The site on this SnoaL-like domain-containing protein poses a problem of mixed chemistry. Acidic side chains lie beside aromatic and aliphatic ones, so a nanobody must cover greasy surface while compensating any carboxylate it takes out of water.

The target sequence is: MTLNTPKTWDELPPTITTYLTAHEAKDAATAITVFAPDAVVTDEGHTYRGHDSISDWLCNAASEFSFTTEFVGATTPEAGGVDVVQHLEGDFPGGTADLHFRFTLDGALITRLVIEP

The starting nanobody is: QVQLVESGGGLVQAGGSLRLSCAVSGRTSSVYAVGWFRQAPGKEREFVATINWSSGGTLYADSVKGRFTISRDTAKNMVFLQMNSLKIEDTALYYCAVMTYPSYRRYSRPDYYDYWGQGTQVTVSS

Structure prediction before any mutation:
Amino acid sequence: MTLNTPKTWDELPPTITTYLTAHEAKDAATAITVFAPDAVVTDEGHTYRGHDSISDWLCNAASEFSFTTEFVGATTPEAGGVDVVQHLEGDFPGGTADLHFRFTLDGALITRLVIEP
Amino acid sequence: QVQLVESGGGLVQAGGSLRLSCAVSGRTSSVYAVGWFRQAPGKEREFVATINWSSGGTLYADSVKGRFTISRDTAKNMVFLQMNSLKIEDTALYYCAVMTYPSYRRYSRPDYYDYWGQGTQVTVSS
Repeated sequence: MTLNTPKTWDELPPTITTYLTAHEAKDAATAITVFAPDAVVTDEGHTYRGHDSISDWLCNAASEFSFTTEFVGATTPEAGGVDVVQHLEGDFPGGTADLHFRFTLDGALITRLVIEP
Repeated sequence: QVQLVESGGGLVQAGGSLRLSCAVSGRTSSVYAVGWFRQAPGKEREFVATINWSSGGTLYADSVKGRFTISRDTAKNMVFLQMNSLKIEDTALYYCAVMTYPSYRRYSRPDYYDYWGQGTQVTVSS
């Protein structure tokens, strides 16, 4: 296990809290603003590259379910980036999930986001 | 890898019932969910039902809700689709499919399922 520095919500970069808050509010217009133009999102093994693809992903137009998120904790690995754990509860068949949101930033913008268990 | 074999298809009159079975073998520890899809000639593959392997949570297409029941037997690595009150429009080739990667967003999309059976034909006559 790499050395990880625990972070509270208030210690997260504003870019990340803006994304997480906008995502919870289903506010795709705000959420897209924190992604670099050539950013890459990987979620559930599927990859979304660039603003058009990420915006479609953000809108939940293809999402079959409603869920809530709860911040569990975050770390800043020595390899870089920020790893945020959120607990999801919803009407998807699995019911609950604890997911890692692994962000890579360049300045105030997300260049890569990987969401995985 | 995971292998899937469907059985139980056949010819049935409208209003009748059939029970489909799907035997799951191979690397079964990787199974997250098992679903049923169907495809009628000239149409795209259509979601029917899915069951989460560990939780038993289910999802049904609106067109089959209340008529079809998906279930699983984790000890035997089997999934079943009980189809009641069958209609002519239920006629299709029925596929069993496995999702190996956890999902909180989509269970009805075929591209979320990694392994597929060869299908079993269900034909509903008037």

Every structure here is predicted, and every judgment of binding is drawn from those predictions, never from measurement. Residues are numbered sequentially along each chain, not by an antibody scheme. Each variant is compared with the parent sequence, the best design up to that point.

The swap G57F adds a ring to CDR2, where the binder's glycine only grazes target P93. It is predicted to be deleterious. The variant cannot be placed on the target with confidence, so contacts offer no explanation, though crowding or the loss of glycine's backbone freedom is plausible.

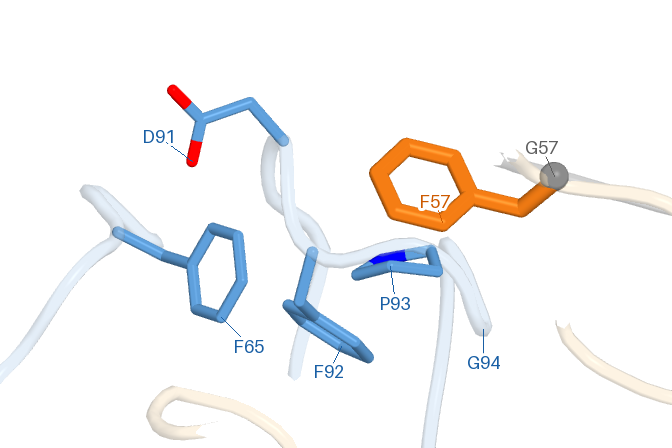
G57F is laid onto the parent's pose near target F65, F92 and P93, with the old residue in gray, the new one in orange and the target's residues in blue. In every panel, a dashed line is a polar contact in that particular model; the text follows the consensus of the predictions, so the two can differ.

In CDR3, P102F replaces a proline that rests against target P117. The variant is a better predicted binder and becomes the parent sequence. The phenylalanine keeps P117 and also reaches target A97 and L99, and this wider hydrophobic coverage probably accounts for the gain. Neighboring contacts shift too, with binder R105 acquiring a salt bridge to target E44.

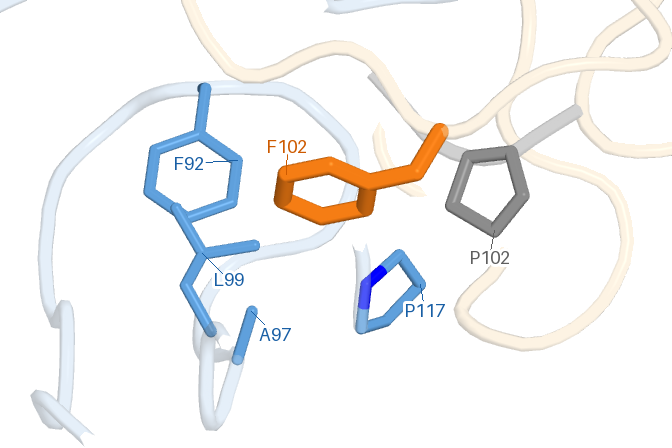
P102F is shown with target F92, A97, L99 and P117.

R105V exchanges a CDR3 arginine that forms salt bridges with target D43 and E44 and hydrogen bonds with the backbone of N60 and A61. The result is inferior by the score. Valine preserves the main-chain bonds to target E44 and E64 but cannot form ion pairs, and binder Y104 loses its bond to target D43. The acids are likely left less well compensated.

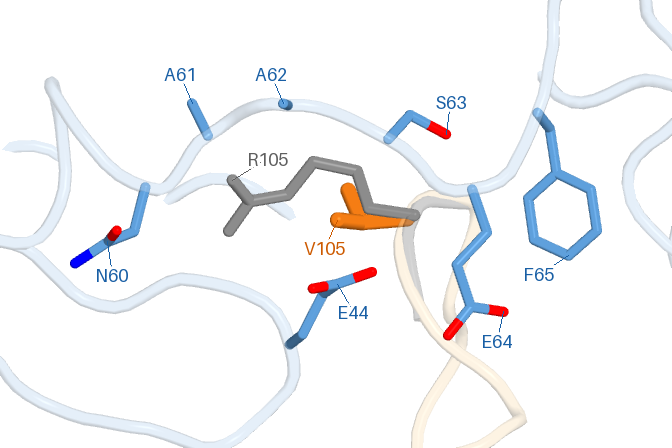
R105V appears beside target E44 and the stretch from N60 to F65.

Binder S103, also in CDR3, lies against target E44 and hydrogen bonds to it. The swap S103D is computed to be strongly unfavorable. No reliable binding geometry emerges, but a reasonable inference is that aspartate repels the carboxylate that the hydroxyl partnered.

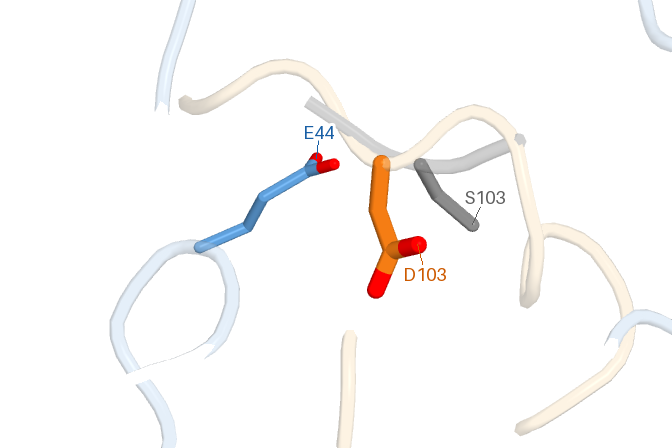
S103D is drawn next to target E44.

S55V removes a CDR2 hydroxyl that bonds to the backbone of target P93. The swap is predicted to be neutral, and the parent sequence keeps its serine. Valine only brushes target P93 and G94, which suggests that the hydrogen bond contributes little.

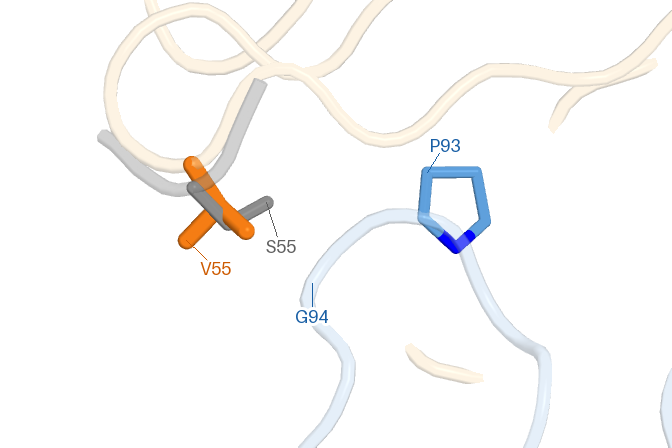
S55V is shown with target P93 and G94.

With R105H, an imidazole replaces the arginine paired with target D43 and E44. This variant is a poorer predicted binder. Histidine hydrogen bonds to target E44 and touches A61, but both salt bridges and the main-chain bond to E64 disappear. Being shorter and mostly uncharged, it is probably a weak partner for two acids.

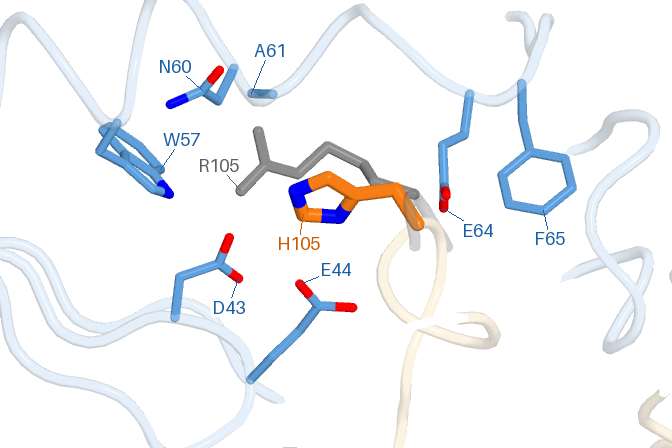
R105H sits among target D43, E44, W57, A61 and E64.

Y107A trims a CDR3 tyrosine that lies against target F65 and P93 and bonds through its backbone to E64. The swap is predicted to be damaging. Alanine retains those partners, presumably over a smaller area, while binder S55 loses its bond to target P93 and binder R105 its salt bridge to target E44. The ring may both fill space and steady its neighbors.

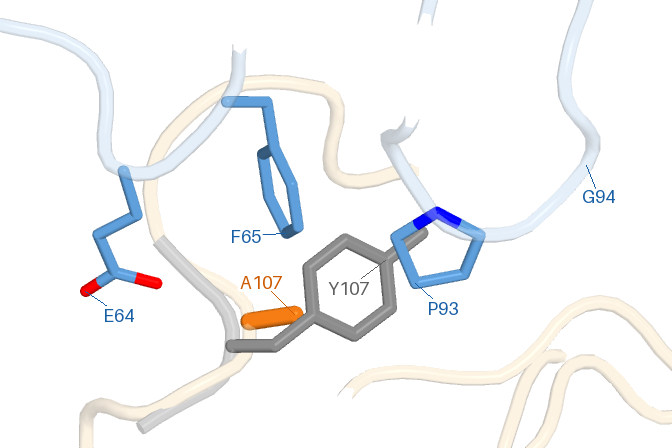
Y107A is seen against target E64, F65, P93 and G94.

The CDR2 swap L59M alters a leucine in contact with target F65. By the score the two sequences are about equal, and leucine stays. Methionine meets the same ring, so either hydrophobic chain appears to serve.

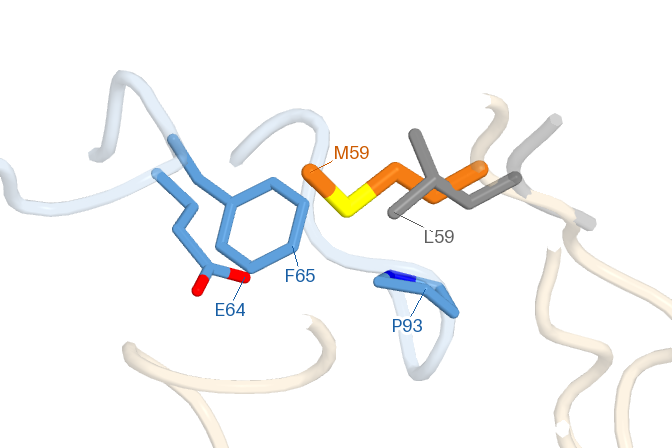
L59M appears with target E64, F65 and P93.

R105K puts an amine in place of the guanidinium that engages target D43, E44 and the backbone of N60 and A61. It is predicted to be tolerated, with no real gain, and is not carried forward. Lysine keeps the salt bridge to target D43 and the main-chain bonds to E44 and E64. Taken with valine and histidine, this suggests that the position needs a positive charge that can reach D43.

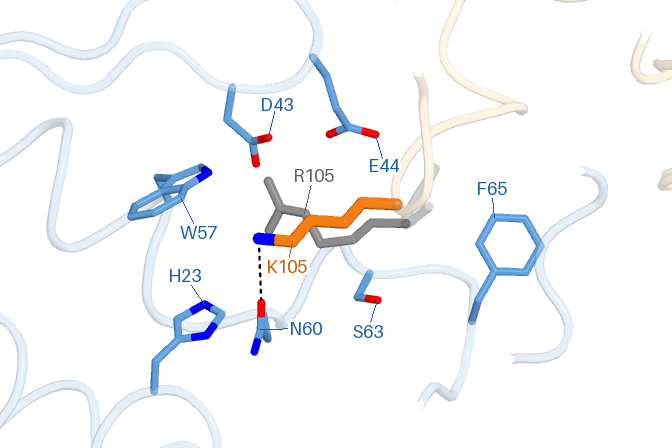
R105K is drawn among target D43, E44, W57, N60 and S63.

In CDR2, N52F enlarges an asparagine that sits against target P93 and G94. The change is computed to be unfavorable. The ring touches only P93, and binder S55 loses its bond to that residue's backbone, perhaps because the added bulk disturbs the fit between the loops.

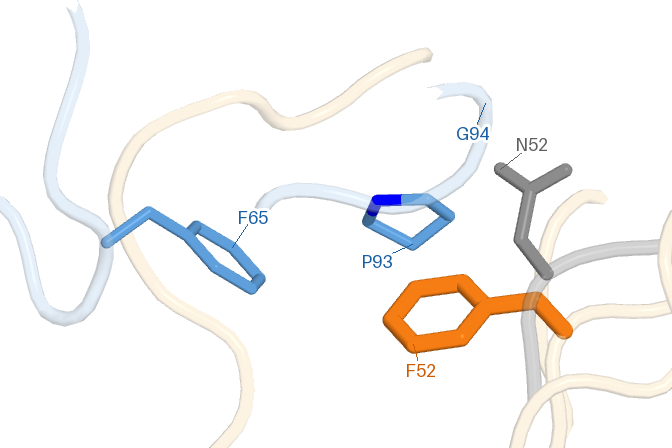
N52F is shown near target F65, P93 and G94.

Y104R concerns a CDR3 tyrosine that nestles among target F67, L88, F92 and L99, touches E44 and hydrogen bonds to D43. The swap is predicted to be beneficial, and it joins P102F in the parent sequence. Arginine keeps those hydrophobic contacts and forms salt bridges with both acids. It seems to match the pocket's mixed chemistry, offering methylene groups and a flat face to the nonpolar wall and a charge to the carboxylates.

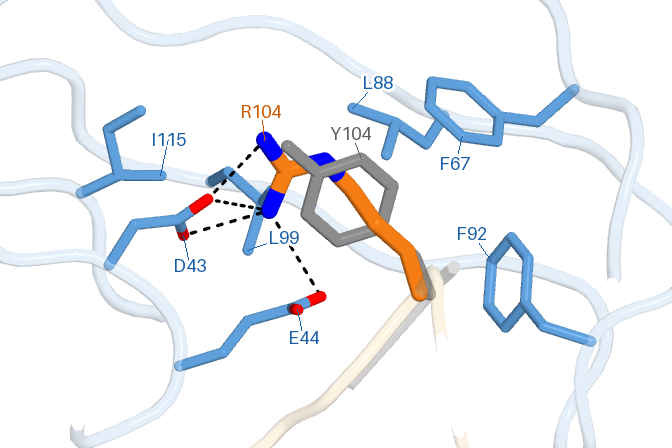
Y104R is surrounded by target D43, E44, F67, L88, F92 and L99.

R106G strips the side chain from a CDR3 residue that bonds to the backbone of target A62 and leans on A62 and E64. The variant is inferior by the score. Glycine makes no lasting contact, and binder R105 loses its main-chain bonds to target E44 and E64, as might be expected if the loop slackens.

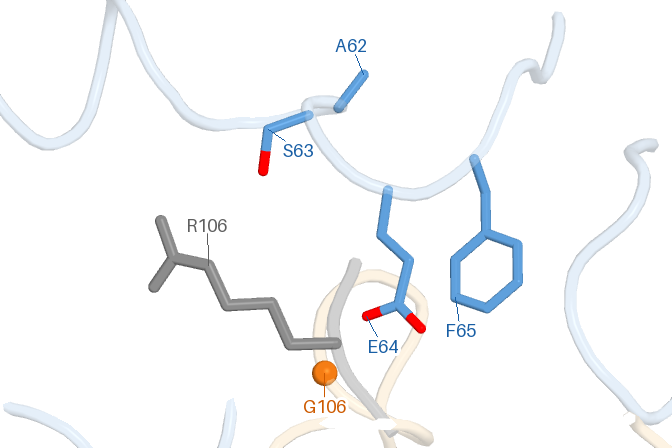
R106G appears alongside target A62, S63, E64 and F65.

Y107F takes the hydroxyl off the binder ring that lies on target F65 and P93. This swap is predicted to be advantageous and enters the parent sequence. The residue's own contacts are unchanged, while binder N52 regains its contact with target G94 and binder S55 its bond to the backbone of target P93. Together with the alanine variant, this implies that the ring is the useful part, and that CDR2 may settle more easily without the hydroxyl.

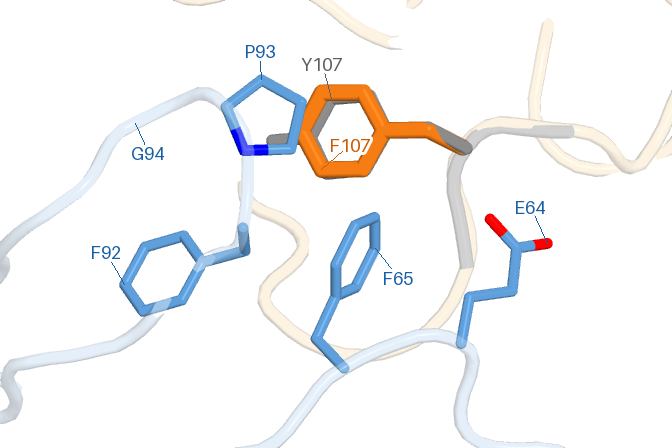
Y107F is shown with target E64, F65, P93 and G94.

In CDR3, S108R replaces a serine that bonds to target E64 through both backbone and side chain. The computed effect is negligible, so serine is retained. Arginine keeps the backbone bond and forms a salt bridge with E64, while binder N52 slips off target G94. The ion pair may be worth little more than the hydrogen bond it replaces.

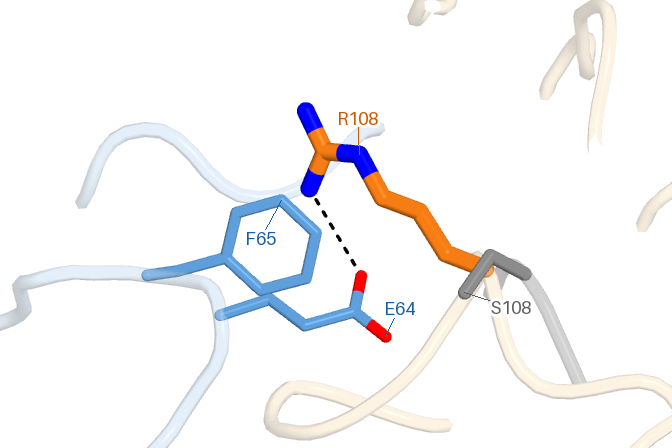
S108R is drawn beside target E64 and F65.

R106G is now made in the parent sequence carrying F107, where the arginine still contacts target A62 and E64. Here it gives a far poorer predicted binder. Glycine merely skims target E44 and E64, binder S103 and R105 each lose a contact with E44, and binder S55 loses its bond to target P93. Loosening of the loop is again likely, although the contacts do not clearly explain the larger penalty.

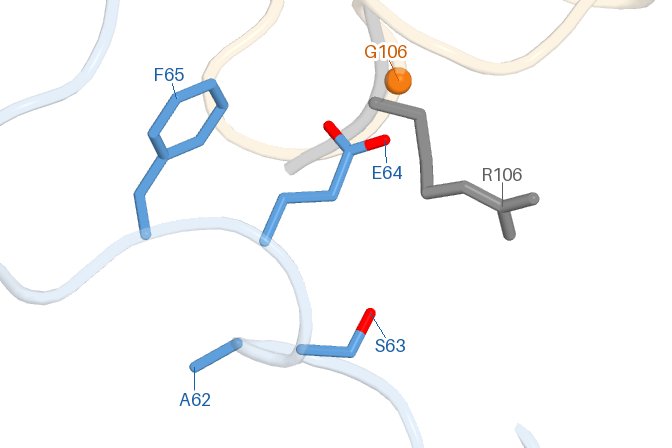
R106G in the F107 background is seen with target A62, S63, E64 and F65.

Y112K substitutes lysine for a CDR3 tyrosine that rests on target E44 and H46. The swap is predicted to be deleterious. Lysine forms a salt bridge with E44, but the ring's packing is gone, and binder S103 no longer presses against that glutamate. Another charge probably adds little at an acid already paired with binder R104.

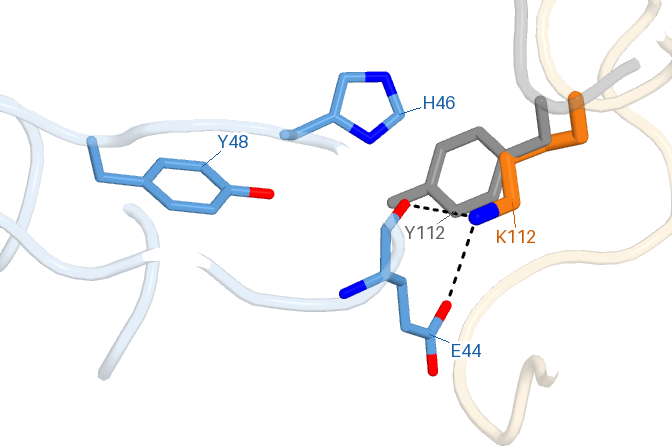
Y112K appears with target E44, H46 and Y48.

The best design carries P102F, Y104R and Y107F. It is far superior to the start by the score, and its interface is predicted with moderate confidence.

Its sequence is: QVQLVESGGGLVQAGGSLRLSCAVSGRTSSVYAVGWFRQAPGKEREFVATINWSSGGTLYADSVKGRFTISRDTAKNMVFLQMNSLKIEDTALYYCAVMTYFSRRRFSRPDYYDYWGQGTQVTVSS

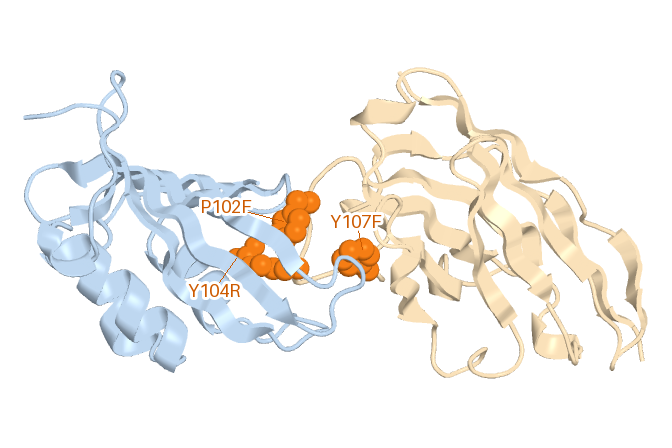
The final complex shows the target in pale blue and the binder in pale orange, with the side chains from P102F, Y104R and Y107F as orange spheres.

The predictions favor an interface carried by binder positions 102 to 107 of CDR3. They prefer phenylalanine at 102, over target A97, L99 and P117, and at 107, against target F65 and P93. Target D43 and E44 are best met by arginine at binder 104, which also lines the hydrophobic pocket, and by arginine or lysine at 105. Serine at binder 103, arginine at 106 and tyrosine at 112 are worth keeping, whereas 55, 59 and 108 allow some latitude. Positive charge is not rewarded everywhere, since a new salt bridge brings nothing at 108 and fails to replace the ring at 112. The predictions also disfavor an acid at 103, a short or uncharged residue at 105, loss of the side chain at 106 or the ring at 107, and bulky rings at CDR2 positions 52 and 57.